# Fitting an antibody to the surface of a Paenibacillus amidase

How should a binder meet a surface on which oily and charged groups lie side by side? This site on N-acetylmuramoyl-L-alanine amidase from Paenibacillus includes a helix bearing leucines, an arginine and a tyrosine, along with nonpolar strand residues, polar loops and the start of the chain. Covering nonpolar groups is generally favorable, whereas polar groups that lose their water need new partners.

The binder is an antibody Fv, and each variant is made from the running best and compared with it. All structures and binding outcomes here come from computation rather than experiment.

Target sequence: MVYYGIIIHHSACPAINGKGYDLFIARNGVIIPSSVQTDPLYIHICLEGDYTEPRSIRTPEEKEQWFVLNKLVLRLSETYGFGPKDLFPHSVSCPGAAFPWSQLVISPEDRYH

Starting design: VH: QVQLVQSGAEVKKPGASVKVSCKGSGYDIADDPMHWVRQAPGQRLEWIGEILPFLGLKKYNQKFKGRVTLTVDISASTAYMELSSLRSEDTAVYYCARDVLLNGLRPMAIWGQGTLVTVSS VL: DVVMTQSPLSLPVTPGEPASISCRSSQSLVDSNGKTNLNWYLQKPGQSPQLLIYGASNRDSGVPDRFSGSGSGTDFTLKISRVEAEDVGVYYCMQDLASPGTFGQGTKVEIK

Computed backbone of the complex, before any changes:
Amino acid sequence: MVYYGIIIHHSACPAINGKGYDLFIARNGVIIPSSVQTDPLYIHICLEGDYTEPRSIRTPEEKEQWFVLNKLVLRLSETYGFGPKDLFPHSVSCPGAAFPWSQLVISPEDRYH
Amino acid sequence: QVQLVQSGAEVKKPGASVKVSCKGSGYDIADDPMHWVRQAPGQRLEWIGEILPFLGLKKYNQKFKGRVTLTVDISASTAYMELSSLRSEDTAVYYCARDVLLNGLRPMAIWGQGTLVTVSS
Amino acid sequence: DVVMTQSPLSLPVTPGEPASISCRSSQSLVDSNGKTNLNWYLQKPGQSPQLLIYGASNRDSGVPDRFSGSGSGTDFTLKISRVEAEDVGVYYCMQDLASPGTFGQGTKVEIK
Repeated sequence: MVYYGIIIHHSACPAINGKGYDLFIARNGVIIPSSVQTDPLYIHICLEGDYTEPRSIRTPEEKEQWFVLNKLVLRLSETYGFGPKDLFPHSVSCPGAAFPWSQLVISPEDRYH
Repeated sequence: QVQLVQSGAEVKKPGASVKVSCKGSGYDIADDPMHWVRQAPGQRLEWIGEILPFLGLKKYNQKFKGRVTLTVDISASTAYMELSSLRSEDTAVYYCARDVLLNGLRPMAIWGQGTLVTVSS
Repeated sequence: DVVMTQSPLSLPVTPGEPASISCRSSQSLVDSNGKTNLNWYLQKPGQSPQLLIYGASNRDSGVPDRFSGSGSGTDFTLKISRVEAEDVGVYYCMQDLASPGTFGQGTKVEIK
């Protein structure tokens, strides 16, 4: 069936249990697939963390998590034919205003390829 | 040569579970979604669900919610479908099928030979 | 669920003559990229389904050119320009836009 894109969450989101997630990326970079089905139209990825406020430095663990997120997004985009326009936040507060969209391998803020 | 080879026919009693295997060869099973489809005698084909093996990403037909489990053993190149709490209505041929990316679409292009599951008292 | 409706359900054909099978969906099968998510399968007697047509009109590799698909939106047609003996079986249309994917009732093509 058709997926329309990827929706990104952070684990600080109060509504995470409302729609759930398909894939959870722990702070150490471990990918944990959900045991339950979520939204049939989108792939939901949740990062363990809080991106509400800007961060100046990532820890080594957070760098690993970020690396894993980028590989995951790229692999899914190749499998399902996603481009930068097909990545979305869950809401204005999830993953939050400080989420570094421009640092993704395929970024919705990067309209040039 | 891309092939999907399924496990043999099963006879089960109501309330039991069945686990059907689907071994892929000629490609890397991790890369593409694997689907499961069934056909009861004289009935149309019915989609059960799909799994993307590399990530364990799953989607189920809600008709089977709670009774179907899809898994993959990538090292054995084998997908599995387990159906629990069997009823006589679950008597069908069960197929695995691989989709492929064609012009932005993912049709189920490669099918296993089917596995007859008979549920009778 | 998207309902897929085929007609006719039984289609006896003289070899060498054309055949036409209709399929209608309860909603449009066009996705946000403009692609049509409609497939045709043939299930020959005692065999697994085989893909004939994807995207309403694209033949899968190795499918003879006597098979053609057409239509858009909700109304689709599979045509066989000259039916051969090996074309007997049950033909299914299938939508893969919306979960769950759904199949038509099938059209049994047989030699009369």

Numbering is sequential along each chain, with no antibody scheme applied. Binder residues are marked heavy or light.

## The chain start and the helix

The first variant carries light Ala98Gly, in CDR-L3, where the alanine only grazes target Met1. The predicted call is that binding stays about the same, so the starting design remains the running best. Glycine also grazes Met1, and light Asp96 comes to rest against that methionine. The deleted methyl group probably contributes little.

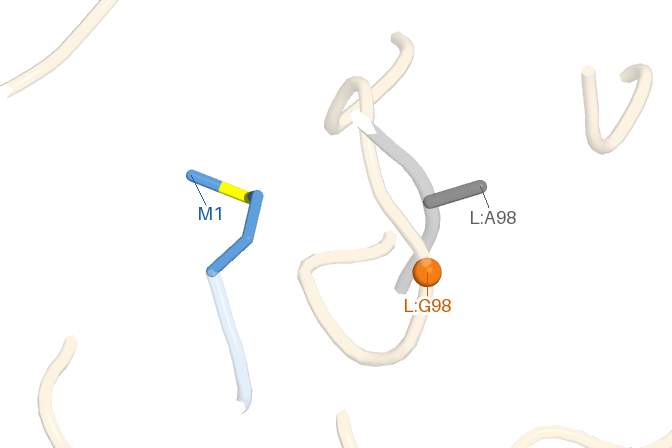
Light Ala98Gly beside target Met1, with the old side chain in gray, the new one in orange and the target in blue. Throughout, dashed lines are the polar contacts of just the one model drawn; some don't hold up in repeat predictions, and the text doesn't count them.

Heavy Pro33Met replaces a CDR-H1 proline that lies against target Tyr80. Relative to the running best, it makes a far poorer predicted binder and is dropped. The variant cannot be placed reliably on the target, so its contacts are unknown. Perhaps the compact, rigid ring shapes the loop in a way that a long, flexible methionine cannot.

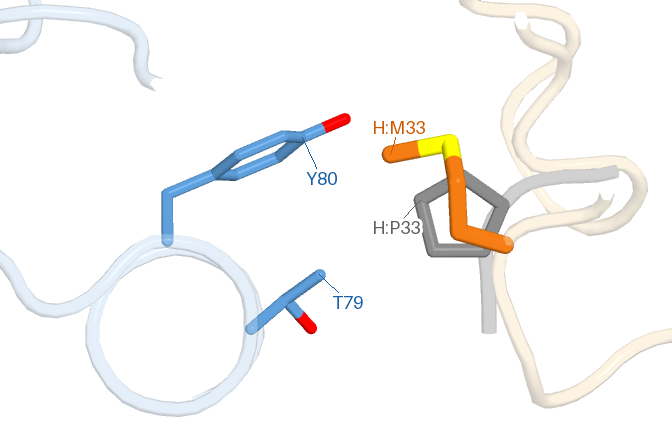
Heavy Pro33Met with target Thr79 and Tyr80.

Heavy Phe54Asp alters a CDR-H2 residue whose ring rests on target Arg75. The binder bearing it far outperforms the running best in the prediction and takes its place. The aspartate forms a salt bridge with Arg75, while heavy Asp31 gives up its own. Heavy Leu57 replaces heavy Arg106 against target Tyr80, and light Leu97 gains a backbone-to-backbone hydrogen bond with target Val2. A carboxylate here seems to suit the positive arginine better than a ring does, although the wider rearrangement may also help.

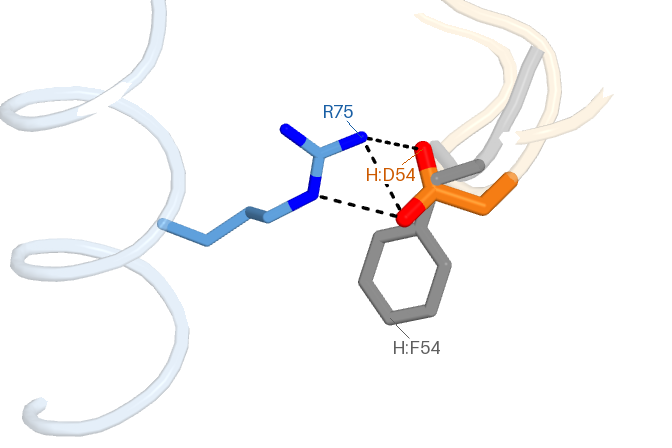
Heavy Phe54Asp with target Arg75.

Heavy Leu52Val shortens a CDR-H2 side chain that now packs against target Tyr80. With valine in place, the binder is expected to bind worse, and leucine stays. Valine only brushes target Arg75 and Tyr80. Heavy Leu55 gains contact with that arginine, but heavy Leu57 leaves the tyrosine, and heavy Ala30 and light Leu97 lose backbone hydrogen bonds to the target. Leucine's extra reach probably helps seat the loop on the helix.

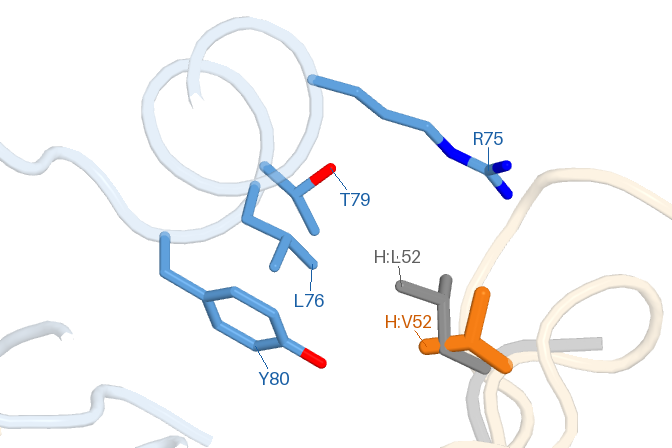
Heavy Leu52Val with target Arg75, Leu76, Thr79 and Tyr80.

## The polar groups around target Tyr3

Heavy Glu50Ile removes a CDR-H2 carboxylate that, in the running best, hydrogen-bonds to target Tyr3. The prediction is a large loss of binding, and the change is set aside. Isoleucine lies against target Val2, and new contacts appear elsewhere, including heavy Leu101 on target Thr79. However, heavy Trp47 leaves target Met1 and heavy Leu55 leaves target Leu72. Nonpolar contact apparently cannot replace a directional polar bond at this position.

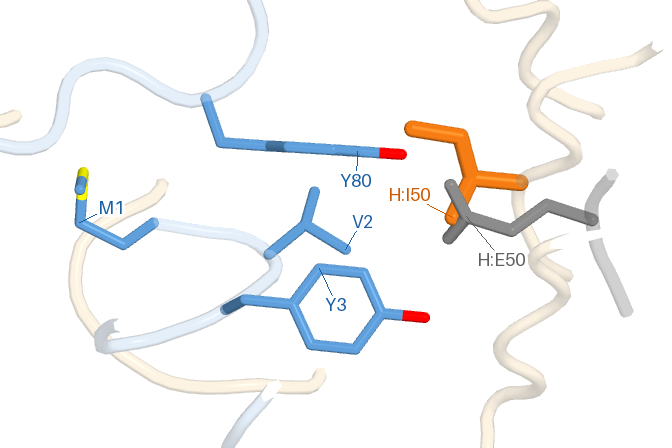
Heavy Glu50Ile with target Met1, Val2, Tyr3 and Tyr80.

Heavy Lys59Ser, also in CDR-H2, replaces a lysine that lies along target Tyr3 and Gln37, forms a salt bridge with target Asp22 and hydrogen-bonds to the backbone of target Asp39 and Tyr42. The result is a poorer predicted binder than the running best, so lysine is kept. Serine offers only a hydrogen bond to Gln37. It likely lacks both the length and the charge to tie these target residues together.

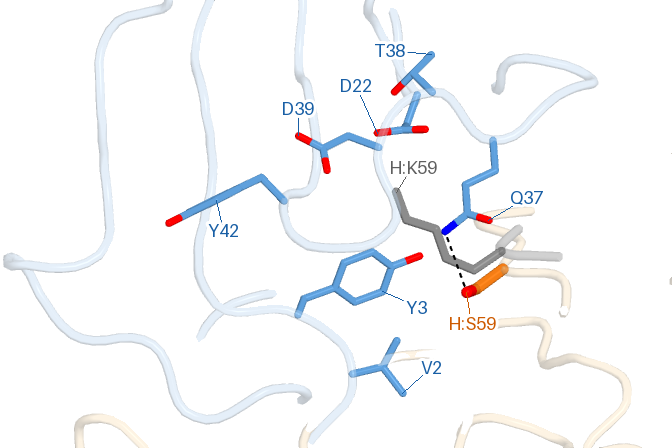
Heavy Lys59Ser with target Val2, Tyr3, Asp22, Gln37, Thr38, Asp39 and Tyr42.

## CDR-L3 and the target's amino terminus

Light Pro100Glu introduces a charge where proline makes only glancing contact with target Met1. In the model this binder performs like the running best, which is retained. Glutamate is just as loosely engaged with Met1. Heavy Leu52 gains contact with target Thr79, and heavy Lys59 bonds to the backbone of target Val2, while light Leu97 lets go of that valine. These shifts may roughly cancel.

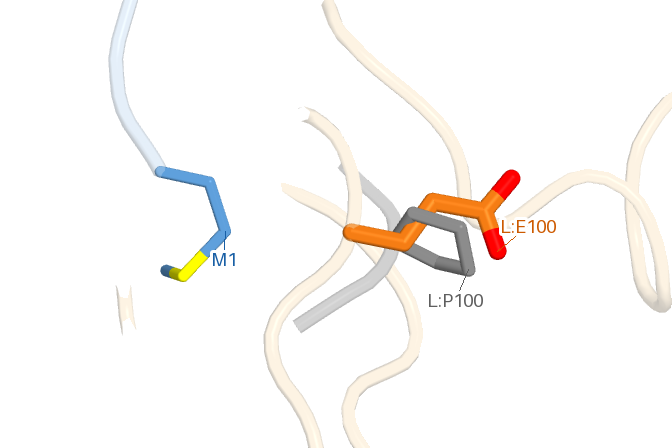
Light Pro100Glu with target Met1.

Light Leu97Phe enlarges a residue that meets target Val2 through both side-chain packing and a hydrogen bond between the backbones. With phenylalanine in place, the binder is expected to bind better, and it becomes the running best. The same interactions persist, so the contacts alone do not explain the gain. The broader ring may simply cover the valine more fully.

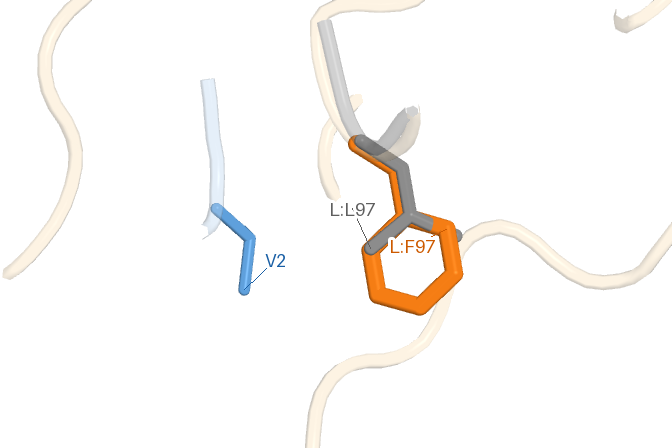
Light Leu97Phe with target Val2.

## The strand and helix surface and the interface rim

Heavy Leu57Gly deletes a CDR-H2 side chain that nestles against target Asp22, Ile43 and Tyr80. The computed effect is a steep drop in binding, and leucine stays. No dependable bound structure emerges. A reasonable inference is that the interface needs nonpolar bulk between strand and helix, and glycine may loosen the loop as well.

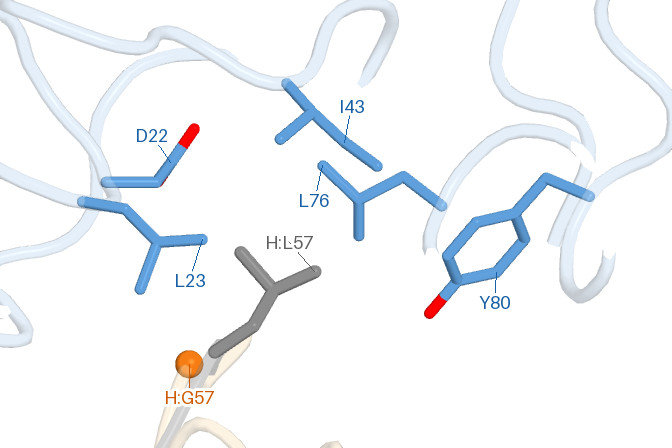
Heavy Leu57Gly with target Asp22, Leu23, Ile43, Leu76 and Tyr80.

Next door, heavy Gly56Tyr adds a large ring where glycine scarcely reaches target Pro33. Relative to the running best, it makes a poorer predicted binder and is not kept. Tyrosine does settle on Pro33, but heavy Glu50 loses its bond to target Tyr3, and heavy Lys59 loses its links to target Asp22 and Tyr42. Making room for the ring probably disturbs more valuable interactions along the loop.

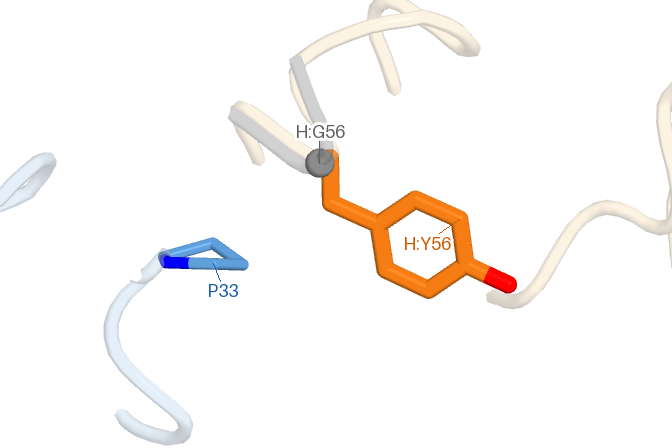
Heavy Gly56Tyr with target Pro33.

Light Asn37Asp puts a negative charge in CDR-L1, at a residue that just skims target Val2. The binder bearing it underperforms the running best in the prediction, so asparagine remains. Aspartate makes no lasting target contact. Heavy Glu50 switches from target Tyr3 to the backbone of target Met1, and heavy Lys59 trades target Asp22 and Asp39 for Met1 and Pro40. The cost appears indirect, perhaps because the added charge unsettles this polar network.

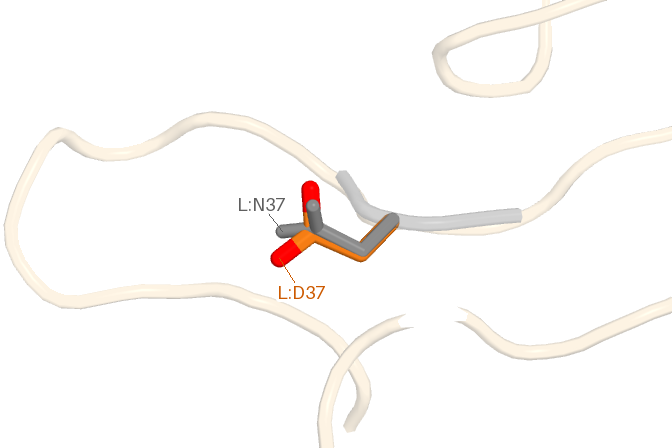
Light Asn37Asp, with the old binder laid onto the new pose and no target residue near enough to be drawn.

Heavy Leu55Arg changes a CDR-H2 leucine that sits against target Leu72 and Leu76. With arginine in place, the binder is expected to bind far worse, and the change is discarded. Its position on the target is too uncertain to assign contacts. A long, charged side chain is probably hard to accommodate on this leucine patch.

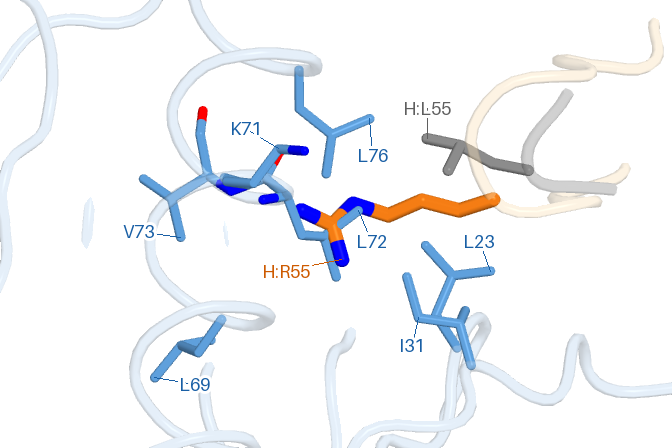
Heavy Leu55Arg, laid onto the earlier design's pose, with target Leu23, Ile31, Leu69, Lys71, Leu72, Val73 and Leu76.

## Around target Val2 and Asp22

Light Phe97Lys replaces the phenylalanine that covers target Val2 and bonds to its backbone. The predicted call is reduced binding, so phenylalanine is retained. Lysine only grazes target Val2 and Tyr4, and the backbone bond is gone. Since leucine and phenylalanine can both support that bond, nonpolar packing seems to help hold the backbones together.

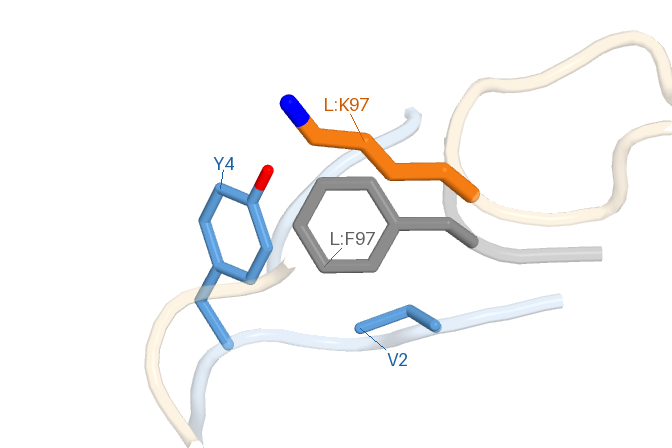
Light Phe97Lys with target Val2 and Tyr4.

Heavy Leu57Lys places a positive charge where leucine contacts target Asp22, Ile43 and Tyr80. It makes a much poorer modelled binder than the running best and is dropped. The new lysine packs against target Tyr3, Asp22 and Ile43, with a hydrogen bond to Tyr3 and a salt bridge to Asp22. Yet heavy Glu50 and heavy Lys59 lose their bonds to those same partners, and the Tyr80 contact disappears. The lysine apparently competes with its neighbors while giving up some of leucine's nonpolar fit.

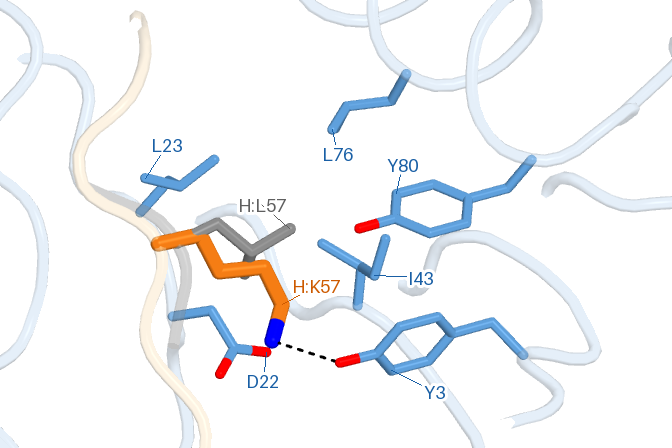
Heavy Leu57Lys with target Tyr3, Asp22, Leu23, Ile43, Leu76 and Tyr80.

## The tip and base of CDR-H2

Heavy Leu55Val trims the side chain that meets target Leu72 and Leu76. The binder bearing it is predicted to outperform the running best, and the change is carried forward. Valine keeps only the Leu72 contact, so the contacts do not account for the improvement. A compact nonpolar group may fit with less strain, or lose less freedom on binding.

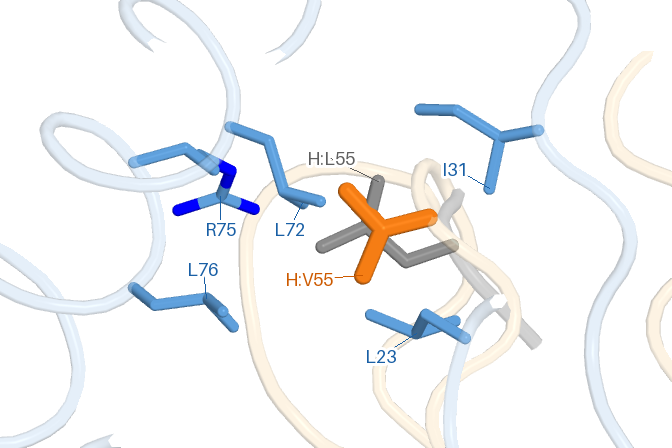
Heavy Leu55Val with target Leu23, Ile31, Leu72, Arg75 and Leu76.

Heavy Glu50Leu exchanges the glutamate bonded to target Tyr3 for a nonpolar residue of similar size. With leucine in place, the binder is expected to bind far worse, and glutamate stays. The model finds no trustworthy arrangement of the complex. Together with the isoleucine variant, this suggests that the loss of the carboxylate matters more than the shape of its replacement.

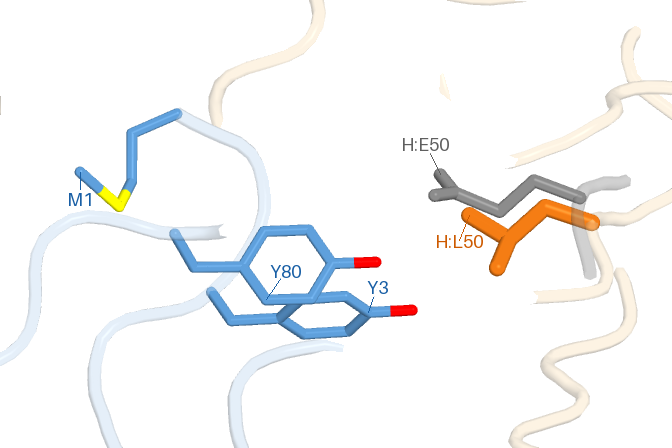
Heavy Glu50Leu with target Met1, Tyr3 and Tyr80.

## The whole interface

The best design overall is heavy Phe54Asp + heavy Leu55Val + light Leu97Phe. It is predicted to bind far better than the start, and its interface is modelled with confidence.

Final design: VH: QVQLVQSGAEVKKPGASVKVSCKGSGYDIADDPMHWVRQAPGQRLEWIGEILPDVGLKKYNQKFKGRVTLTVDISASTAYMELSSLRSEDTAVYYCARDVLLNGLRPMAIWGQGTLVTVSS VL: DVVMTQSPLSLPVTPGEPASISCRSSQSLVDSNGKTNLNWYLQKPGQSPQLLIYGASNRDSGVPDRFSGSGSGTDFTLKISRVEAEDVGVYYCMQDFASPGTFGQGTKVEIK

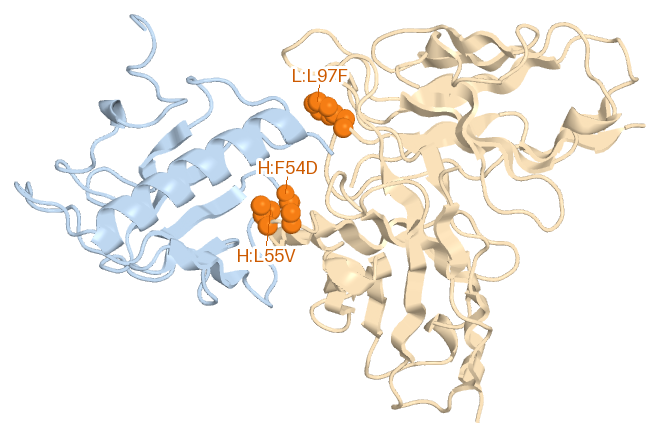
The final complex, with the target in pale blue, the binder in pale orange and the side chains that differ from the start as orange spheres.

The predictions favor a binder in which CDR-H2 carries most of the interface. Toward the helix, they favor aspartate at heavy 54 for target Arg75, surrounded by nonpolar residues of the proper size: a compact valine at heavy 55 for target Leu72, the longer leucine at heavy 52 near target Thr79, and leucine at heavy 57 for target Ile43 and Tyr80. Proline is preferred to methionine at heavy 33.

Toward the target's loops, they favor glutamate at heavy 50 for target Tyr3 and lysine at heavy 59 for target Asp22 and the nearby backbone. A large nonpolar residue at light 97, with phenylalanine the best of those tried, suits target Val2. Light 98 and 100 tolerate the changes tested.

The predictions argue against aliphatic replacements at heavy 50, positive charge at heavy 55, heavy 57 or light 97, and shortened side chains at heavy 52, 57 or 59. They also disfavor a bulky ring at heavy 56 and an acid at light 37, both of which disturb the modelled bonds of heavy Glu50 and Lys59. On this surface, a new contact has to be weighed against the contacts it displaces.